# Minibinder substitutions against a DUF7768 domain-containing protein

The target is a DUF7768 domain-containing protein, or possibly one domain of it.

Target sequence: MAEFNHVAKDLQQDKKVVFTAQSCKNFHQRMLICKHAFEQGAVPVNPFNLFGYFLYELVDRDLVRSGNNNLMKRCDELWVYGEISDGVLAEIQMFKESGKPLRFFDISNLPAEVKEISKKNLVFEDNIKQYKGSI

Starting binder, a helical design of 64 residues: MTRTERKIAYQQMKDLVIMLEQAEDDGDEKSADSILAAMKEAINEAIAMGATPEFIQKLRRLMQ

The two are predicted to dock like this:
């Protein structure tokens, strides 16, 4: 029997699939965020790489947010990059309910490095600083 | 600056333009100012990475 072969069939190793949460203020950094996740041996699901900047409003933003939530539920871990916005805080809170791992990364030194940090060292946007204890 | 690095820098500037347009449409002057600062920083980063004057001008044209 003639078998169809392709190099992609040799690349089936199981890997963690991680939701790469980031503020829209870091939209321009999405490619470097995904690069970091790949280099860490994970497969990134990044909402801004997948859908661009809120799908350029071709649909309601809340439909895009709903899509992001559905993708996040299917991920093995949540990896949080950069300053915590209200949207990212909501994603952290929802993902915590699953009991799955969360990791946090400082991207202030991109493109040079991404540095893992503890939640104690997170920077929150001004309008949500009162919620630091909720995570 | 490698070809891949130039592609990423170019796309990052295009992304910042999109963000700036949205901030201006929303009347969010604080965000617009922050984005403009990030654009200047992106130019300085490209220079530090060895971008040619021609590529720097290409980035600057996106900002206009």
């Amino acid at each position: 029997m003639a078998e169809f072969n392709h190099v992609a069939k040799d690349l089936q190793q199981d890997k963690k699939v991680v939701f790469t949460a980031q503020s829209c203020k870091n939209f321009h950094q999405r490619m470097l965020i995904c690069k970091h996740a790949f280099e860490q041996g994970a497969v990134p699901v990044n909402p801004f790489n997948l859908f661009g900047y809120f799908l350029y409003e071709l649909v309601d933003r809340d439909l895009v947010r709903s899509g992001n939530n559905n993708l996040m539920k299917r991920c093995d871990e949540l990896w949080v990059y950069g300053e915590i916005s209200d949207g990212v805080l909501a994603e952290i809170q929802m993902f915590k309910e699953s009991g799955k791992p969360l990791r946090f990364f400082d991207i202030s030194n991109l493109p040079a490095e991404v540095k893992e940090i503890s939640k104690k060292n997170l920077v929150f946007e001004d309008n949500i600083k009162q919620y630091k204890g909720s995570i | 600056m490698t070809r891949t690095e130039r592609k990423i820098a170019y796309q990052q500037m295009k992304d910042l333009v999109i963000m700036l347009e949205q901030a201006e449409d929303d009347g969010d002057e604080k965000s617009a100012d922050s984005i403009l600062a990030a654009m200047k920083e992106a130019i300085n980063e490209a220079i530090a990475m060895g971008a040619t004057p021609e590529f720097i001008q290409k980035l600057r044209r996106l900002m206009q």

The site on the target comprises a helical stretch from F27 to L32 and nearby loop residues, including K25, Y53, Y56, L110, P111 and D126. The starting binder meets it mainly through helix 1, with a smaller contribution from helix 2.

All structures and outcomes here are computed rather than measured, and real binding may differ. Each round makes one or more substitutions in the template, meaning the best-ranked binder so far.

## Round 1: Q to T at position 12

Binder Q12, in helix 1, rests against target H28 and hydrogen bonds to the H28 backbone and to Q29. Here threonine keeps predicted binding steady, and the template is unchanged.

The binder shifts, letting T12 touch target F27 and H28 and hydrogen bond to R30. Binder D15 and L16 leave target H28, L16 moves onto F27, and binder Q11 leaves target M31. Binder D26 gains a salt bridge to target R61 but nears the like-charged E57. These gains and losses may cancel.

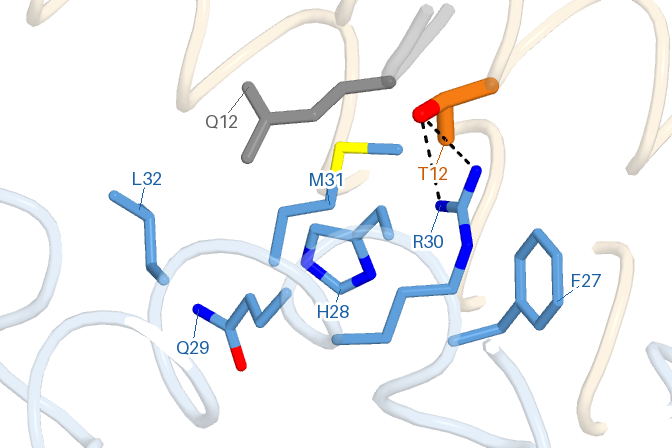
Q to T at position 12, with the old side chain in gray, the new one in orange, and target residues including F27, H28, Q29 and R30 in blue. The close-ups each come from a single predicted structure, whose polar contacts are dashed; some don't hold up in repeat predictions, and the text doesn't count them.

## Round 2: D to H at position 15 and M to N at position 19

In helix 1, D15 lies against target F27 and H28 and forms a salt bridge with R30, while binder M19 contacts target K25, F27, H28 and Y53. In this variant, predicted recognition of the target is far poorer, and the pair is dropped.

No reliable binding arrangement emerges. Losing the acidic partner of R30 or putting a short polar group among aromatic rings could each be responsible.

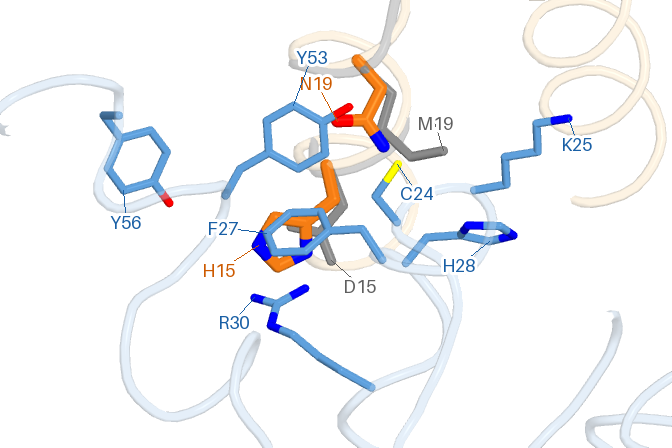
D to H at position 15 and M to N at position 19, overlaid on the template's pose near target K25, F27, H28 and R30.

## Round 3: S to E at position 34

Binder S34, in helix 2, has no consistent contact with the target. Glutamate, when placed in the template, seems favorable to predicted binding and is carried forward.

E34 forms a salt bridge with target K25, and binder Q22 gains a hydrogen bond to target E57. Glutamate probably supplies the reach and negative charge that serine lacks for pairing with the lysine.

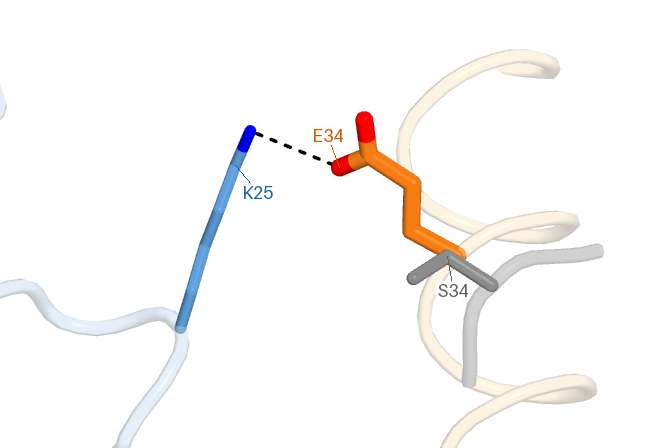
S to E at position 34, beside target K25.

## Round 4: I to F at position 18

Binder I18, in helix 1, sits against target Y53 and Y56. The phenylalanine variant is predicted to bind far more tightly and becomes the template.

F18 touches the same tyrosines, and its flat ring plausibly fits them better than branched isoleucine does. The gain comes even though binder M19 and Q22 lose contact with target Y53, and Q22 gives up its hydrogen bond to target E57.

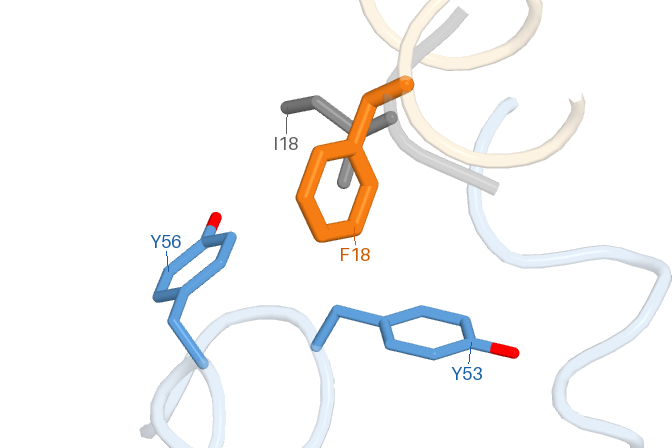
I to F at position 18, with target Y53 and Y56.

## Round 5: F to L at position 18

Leucine replaces the binder ring that lies against target Y53 and Y56. This variant is expected to bind less strongly than the template, so F18 stays.

L18 still reaches both tyrosines. Together with the isoleucine result, this suggests that a smaller aliphatic side chain covers them less well.

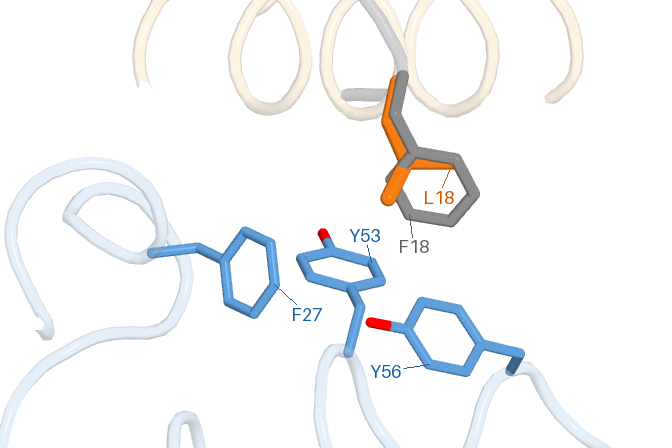
F to L at position 18, with target F27, Y53 and Y56.

## Round 6: F to W at position 18

Tryptophan takes the place of binder F18 against target Y53 and Y56. Here the substitution lowers predicted binding and is not kept.

W18 has the same partners, so the contacts alone do not explain the drop. Its larger ring system may fit less comfortably, implying that shape matters as well as aromatic character.

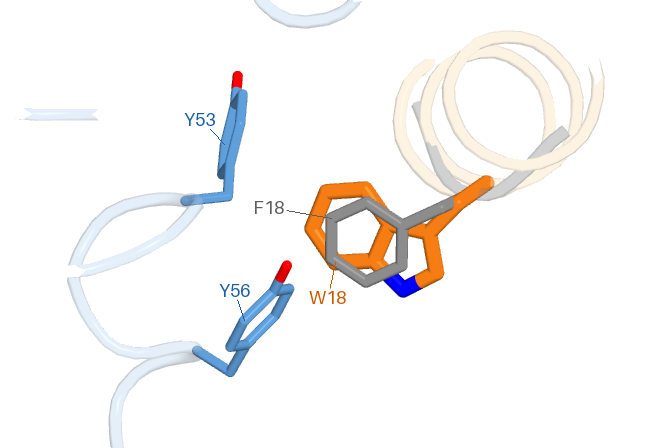
F to W at position 18, with target Y53 and Y56.

## Round 7: Q to E at position 11 and M to Y at position 19

In helix 1, Q11 touches target M31, and M19 now touches target K25 and F27. With both substitutions, modelled recognition is much poorer, and the template stands.

The binder cannot be placed with confidence. A charge beside M31 or a rigid ring in place of flexible methionine might be at fault, but neither is tested alone.

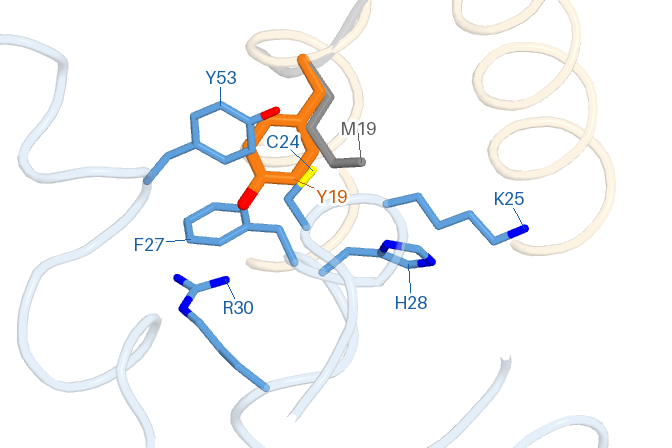
M to Y at position 19, overlaid on the template's pose near target K25, F27, H28 and Y53.

## Round 8: Q to L at position 12

Binder Q12 hydrogen bonds to the target's H28 backbone and Q29. Leucine appears strongly unfavorable to predicted binding and is set aside.

The complex has no dependable pose. Leucine is close to glutamine in size but its side chain cannot hydrogen bond, which points to a need for polar interactions here.

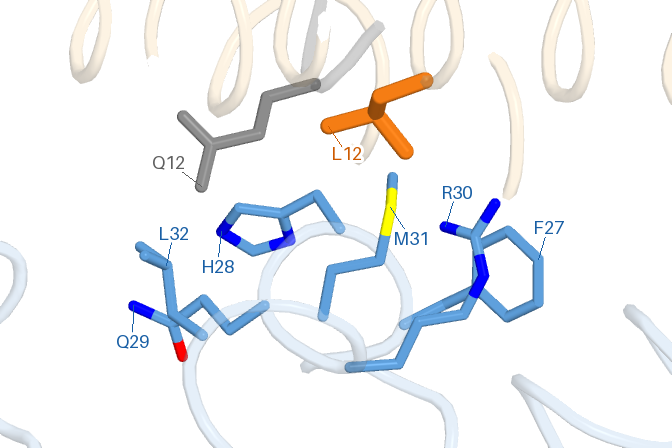
Q to L at position 12, with target residues F27 through L32.

## Round 9: S to L at position 31

Binder S31, in helix 2, makes no lasting target contact. The leucine variant is probably indistinguishable from the template in predicted affinity, and serine remains.

L31 leans on target K25, but nonpolar contact with a flexible lysine apparently adds little.

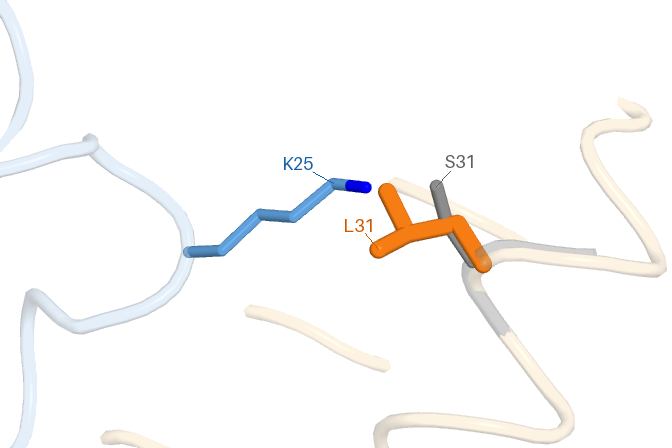
S to L at position 31, beside target K25.

## Round 10: I to Y at position 8 and I to T at position 35

Binder I8, in helix 1, nestles against target M31 and L32, while binder I35, in helix 2, has no regular target partner. This variant is predicted to bind far less strongly than the template and is dropped.

Y8 keeps the same partners, and T35 stays off the target. Binder M19 gains contact with target H28, but binder Q12 loses its hydrogen bonds. The bulky tyrosine may push Q12 out of position, or threonine may weaken the binder's own packing; the effects cannot be separated.

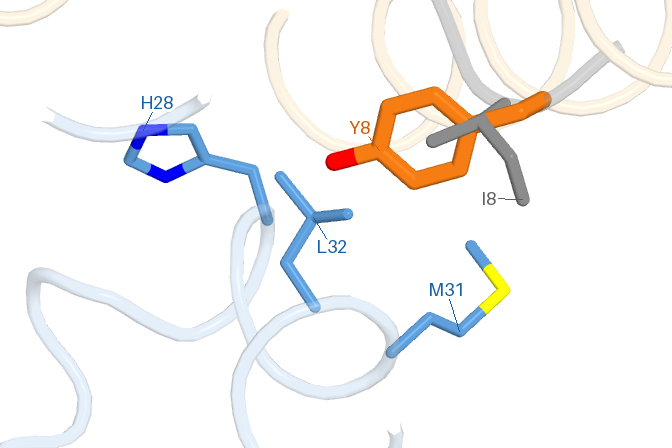
I to Y at position 8, with target H28, M31 and L32.

## Round 11: I to M at position 8 and Q to D at position 11

Binder I8 and Q11 both contact target M31, and I8 also reaches target L32. Here the pair sharply lowers predicted binding, and neither substitution is kept.

No trustworthy pose is available to explain this. As in round 7, an acid at position 11 may suit the nonpolar M31 poorly, though both rounds include another substitution.

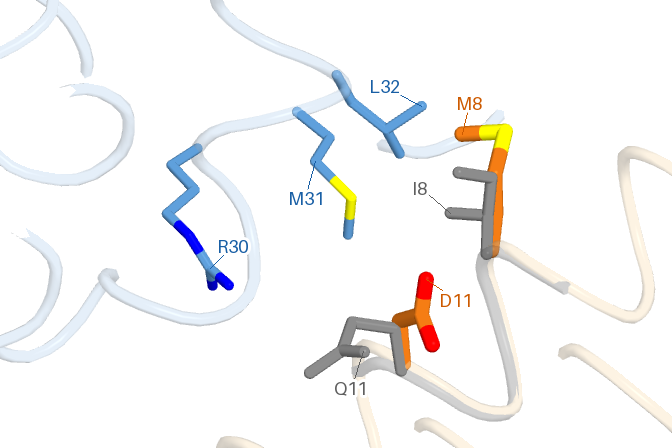
I to M at position 8 and Q to D at position 11, overlaid on the template's pose near target R30, M31 and L32.

## Round 12: E to K at position 41 and E to D at position 45

In helix 2, E41 has no persistent target contact, and E45 rests on target P111. In this variant, predicted recognition is better, and both substitutions enter the template.

K41 hydrogen bonds to the backbone of target L110, while D45 stays against P111. Lysine can donate a hydrogen bond to a backbone carbonyl, as charged glutamate cannot. That may explain the gain, although the shorter acid at position 45 could also contribute.

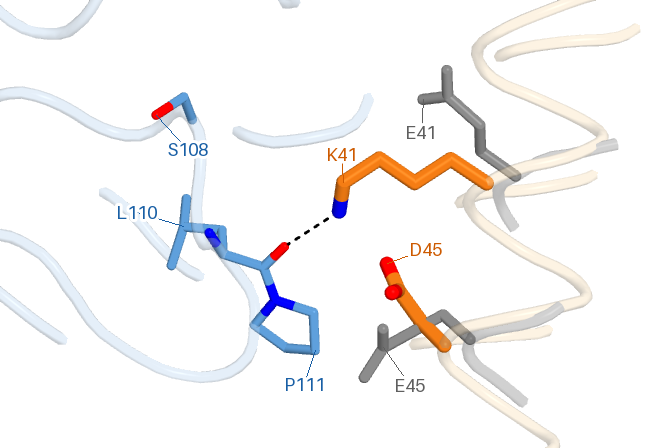
E to K at position 41 and E to D at position 45, with target S108, L110 and P111.

## Round 13: Q to Y at position 12

Binder Q12 still hydrogen bonds to the target's H28 backbone and Q29. Tyrosine, when placed in the template, seems highly unfavorable to computed binding, so glutamine stays.

Y12 touches H28 and Q29 without those bonds. Binder M19 gains contact with H28, but binder I8 leaves target L32, and binder E34 loses its salt bridge to target K25. The large ring probably disturbs the fit well beyond its own position.

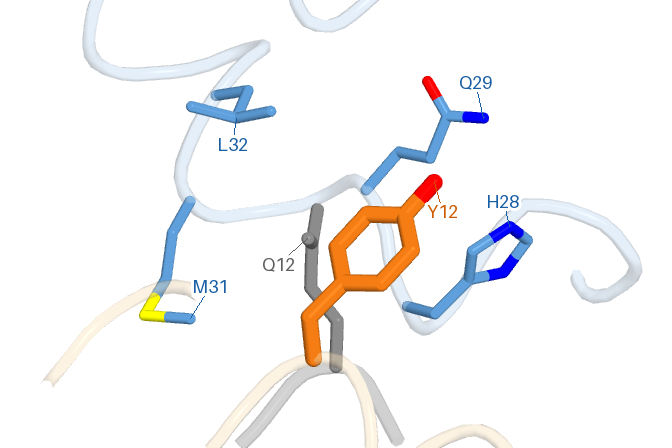
Q to Y at position 12, with target H28, Q29, M31 and L32.

## Round 14: S to Q at position 31

In the current template, S31 only grazes target K25. Predicted affinity with glutamine is about the same, and the substitution is not adopted.

Q31 makes fuller contact with K25. As with leucine, this seems to matter little, perhaps because binder E34 already engages that lysine.

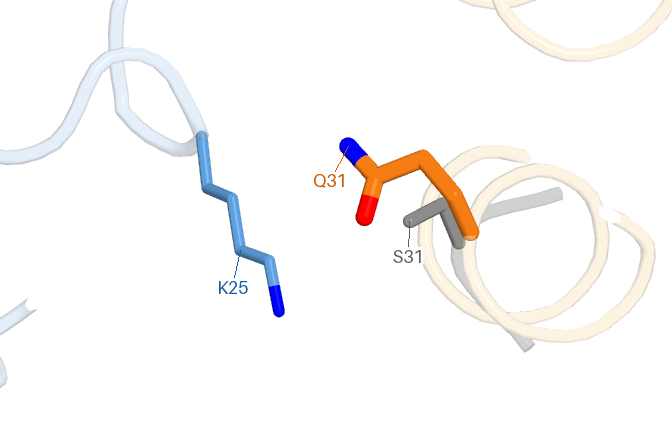
S to Q at position 31, beside target K25.

## Round 15: A to S at position 9

Binder A9 lies in helix 1 without a stable target contact. The serine variant is expected to bind about as strongly as the template, which is retained.

S9 does not engage the target either, so its small hydroxyl group presumably leaves the interface undisturbed.

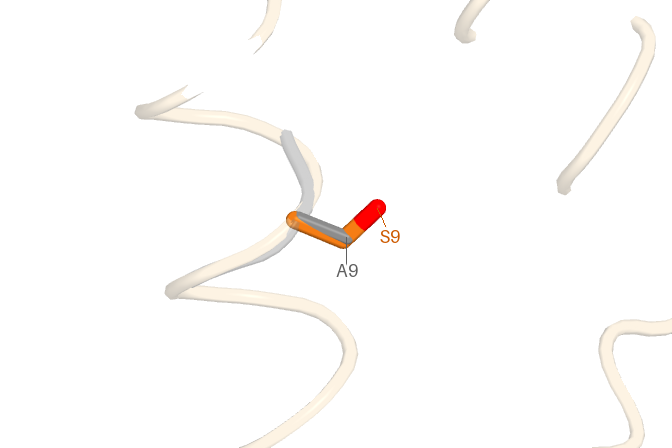
A to S at position 9, with no target residue near enough to show.

## Round 16: A to Q at position 38

Binder A38, in helix 2, just brushes target H28. Here glutamine leaves modelled binding about level, and alanine stays.

Q38 also makes only marginal contact with H28, suggesting that the longer side chain finds room but no useful partner.

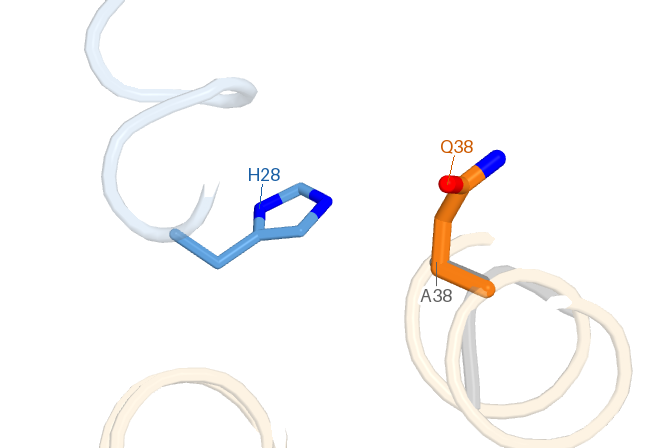
A to Q at position 38, beside target H28.

## Round 17: Q to N at position 12 and M to I at position 19

Binder Q12 hydrogen bonds to target H28 and Q29, and binder M19 lies against target K25 and F27. In this variant, predicted recognition is far poorer, and the template is unchanged.

N12 touches H28 but loses the hydrogen bonds, while I19 keeps F27 and trades K25 for target Y53. Binder Q22 also meets Y53, and binder S31 hydrogen bonds to K25. Asparagine may be too short for glutamine's bonds and, unlike threonine in round 1, finds no replacement. Branched isoleucine may share the blame.

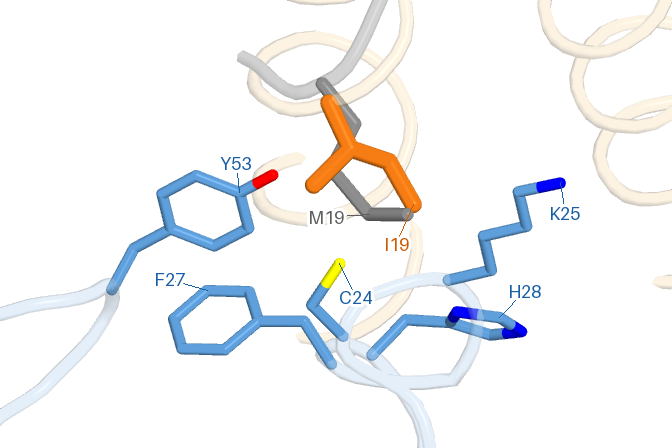
M to I at position 19, with target K25, F27, H28 and Y53.

## The best-ranked design and what the target favors

The round 12 variant ranks highest, with a confidently modelled interface and far better predicted binding than the start. It carries I to F at position 18, S to E at position 34, E to K at position 41 and E to D at position 45.

Final sequence: MTRTERKIAYQQMKDLVFMLEQAEDDGDEKSADEILAAMKKAINDAIAMGATPEFIQKLRRLMQ

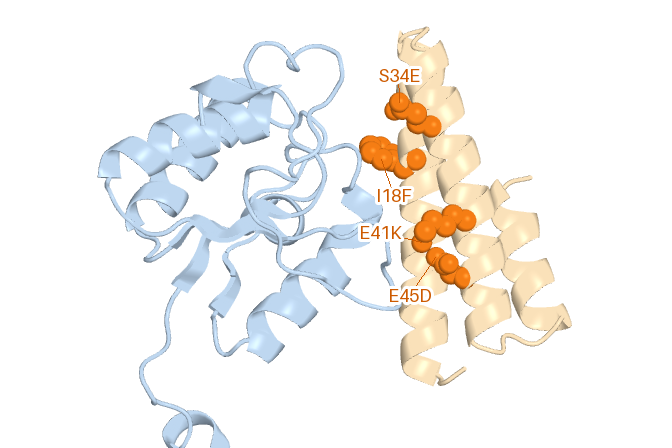
The final complex, with the target in pale blue, the binder in pale orange, and side chains that differ from the start as orange spheres.

The predictions favor an interface carried by binder helix 1. Position 18 does best with phenylalanine against target Y53 and Y56, ahead of isoleucine, leucine and tryptophan. Position 12 favors a side chain that can hydrogen bond to the target helix: glutamine, or threonine with a shifted pose in the starting design. The best design also keeps nonpolar I8 and neutral Q11 against target M31, acidic D15 against target R30, L16 against target H28, and flexible M19 against target K25 and F27. Support for these is less direct, since L16 is never varied and the others change only in pairs.

On helix 2, the predictions favor glutamate at position 34 opposite target K25, and K41 with D45 beside target L110 and P111. Binder K30, also never varied, forms a salt bridge with target D126. The substitutions tried at positions 9, 31 and 38 make little difference. The predictions argue against leucine or tyrosine at position 12, and for caution with acids at position 11 or any replacement of binder I8, D15 or M19.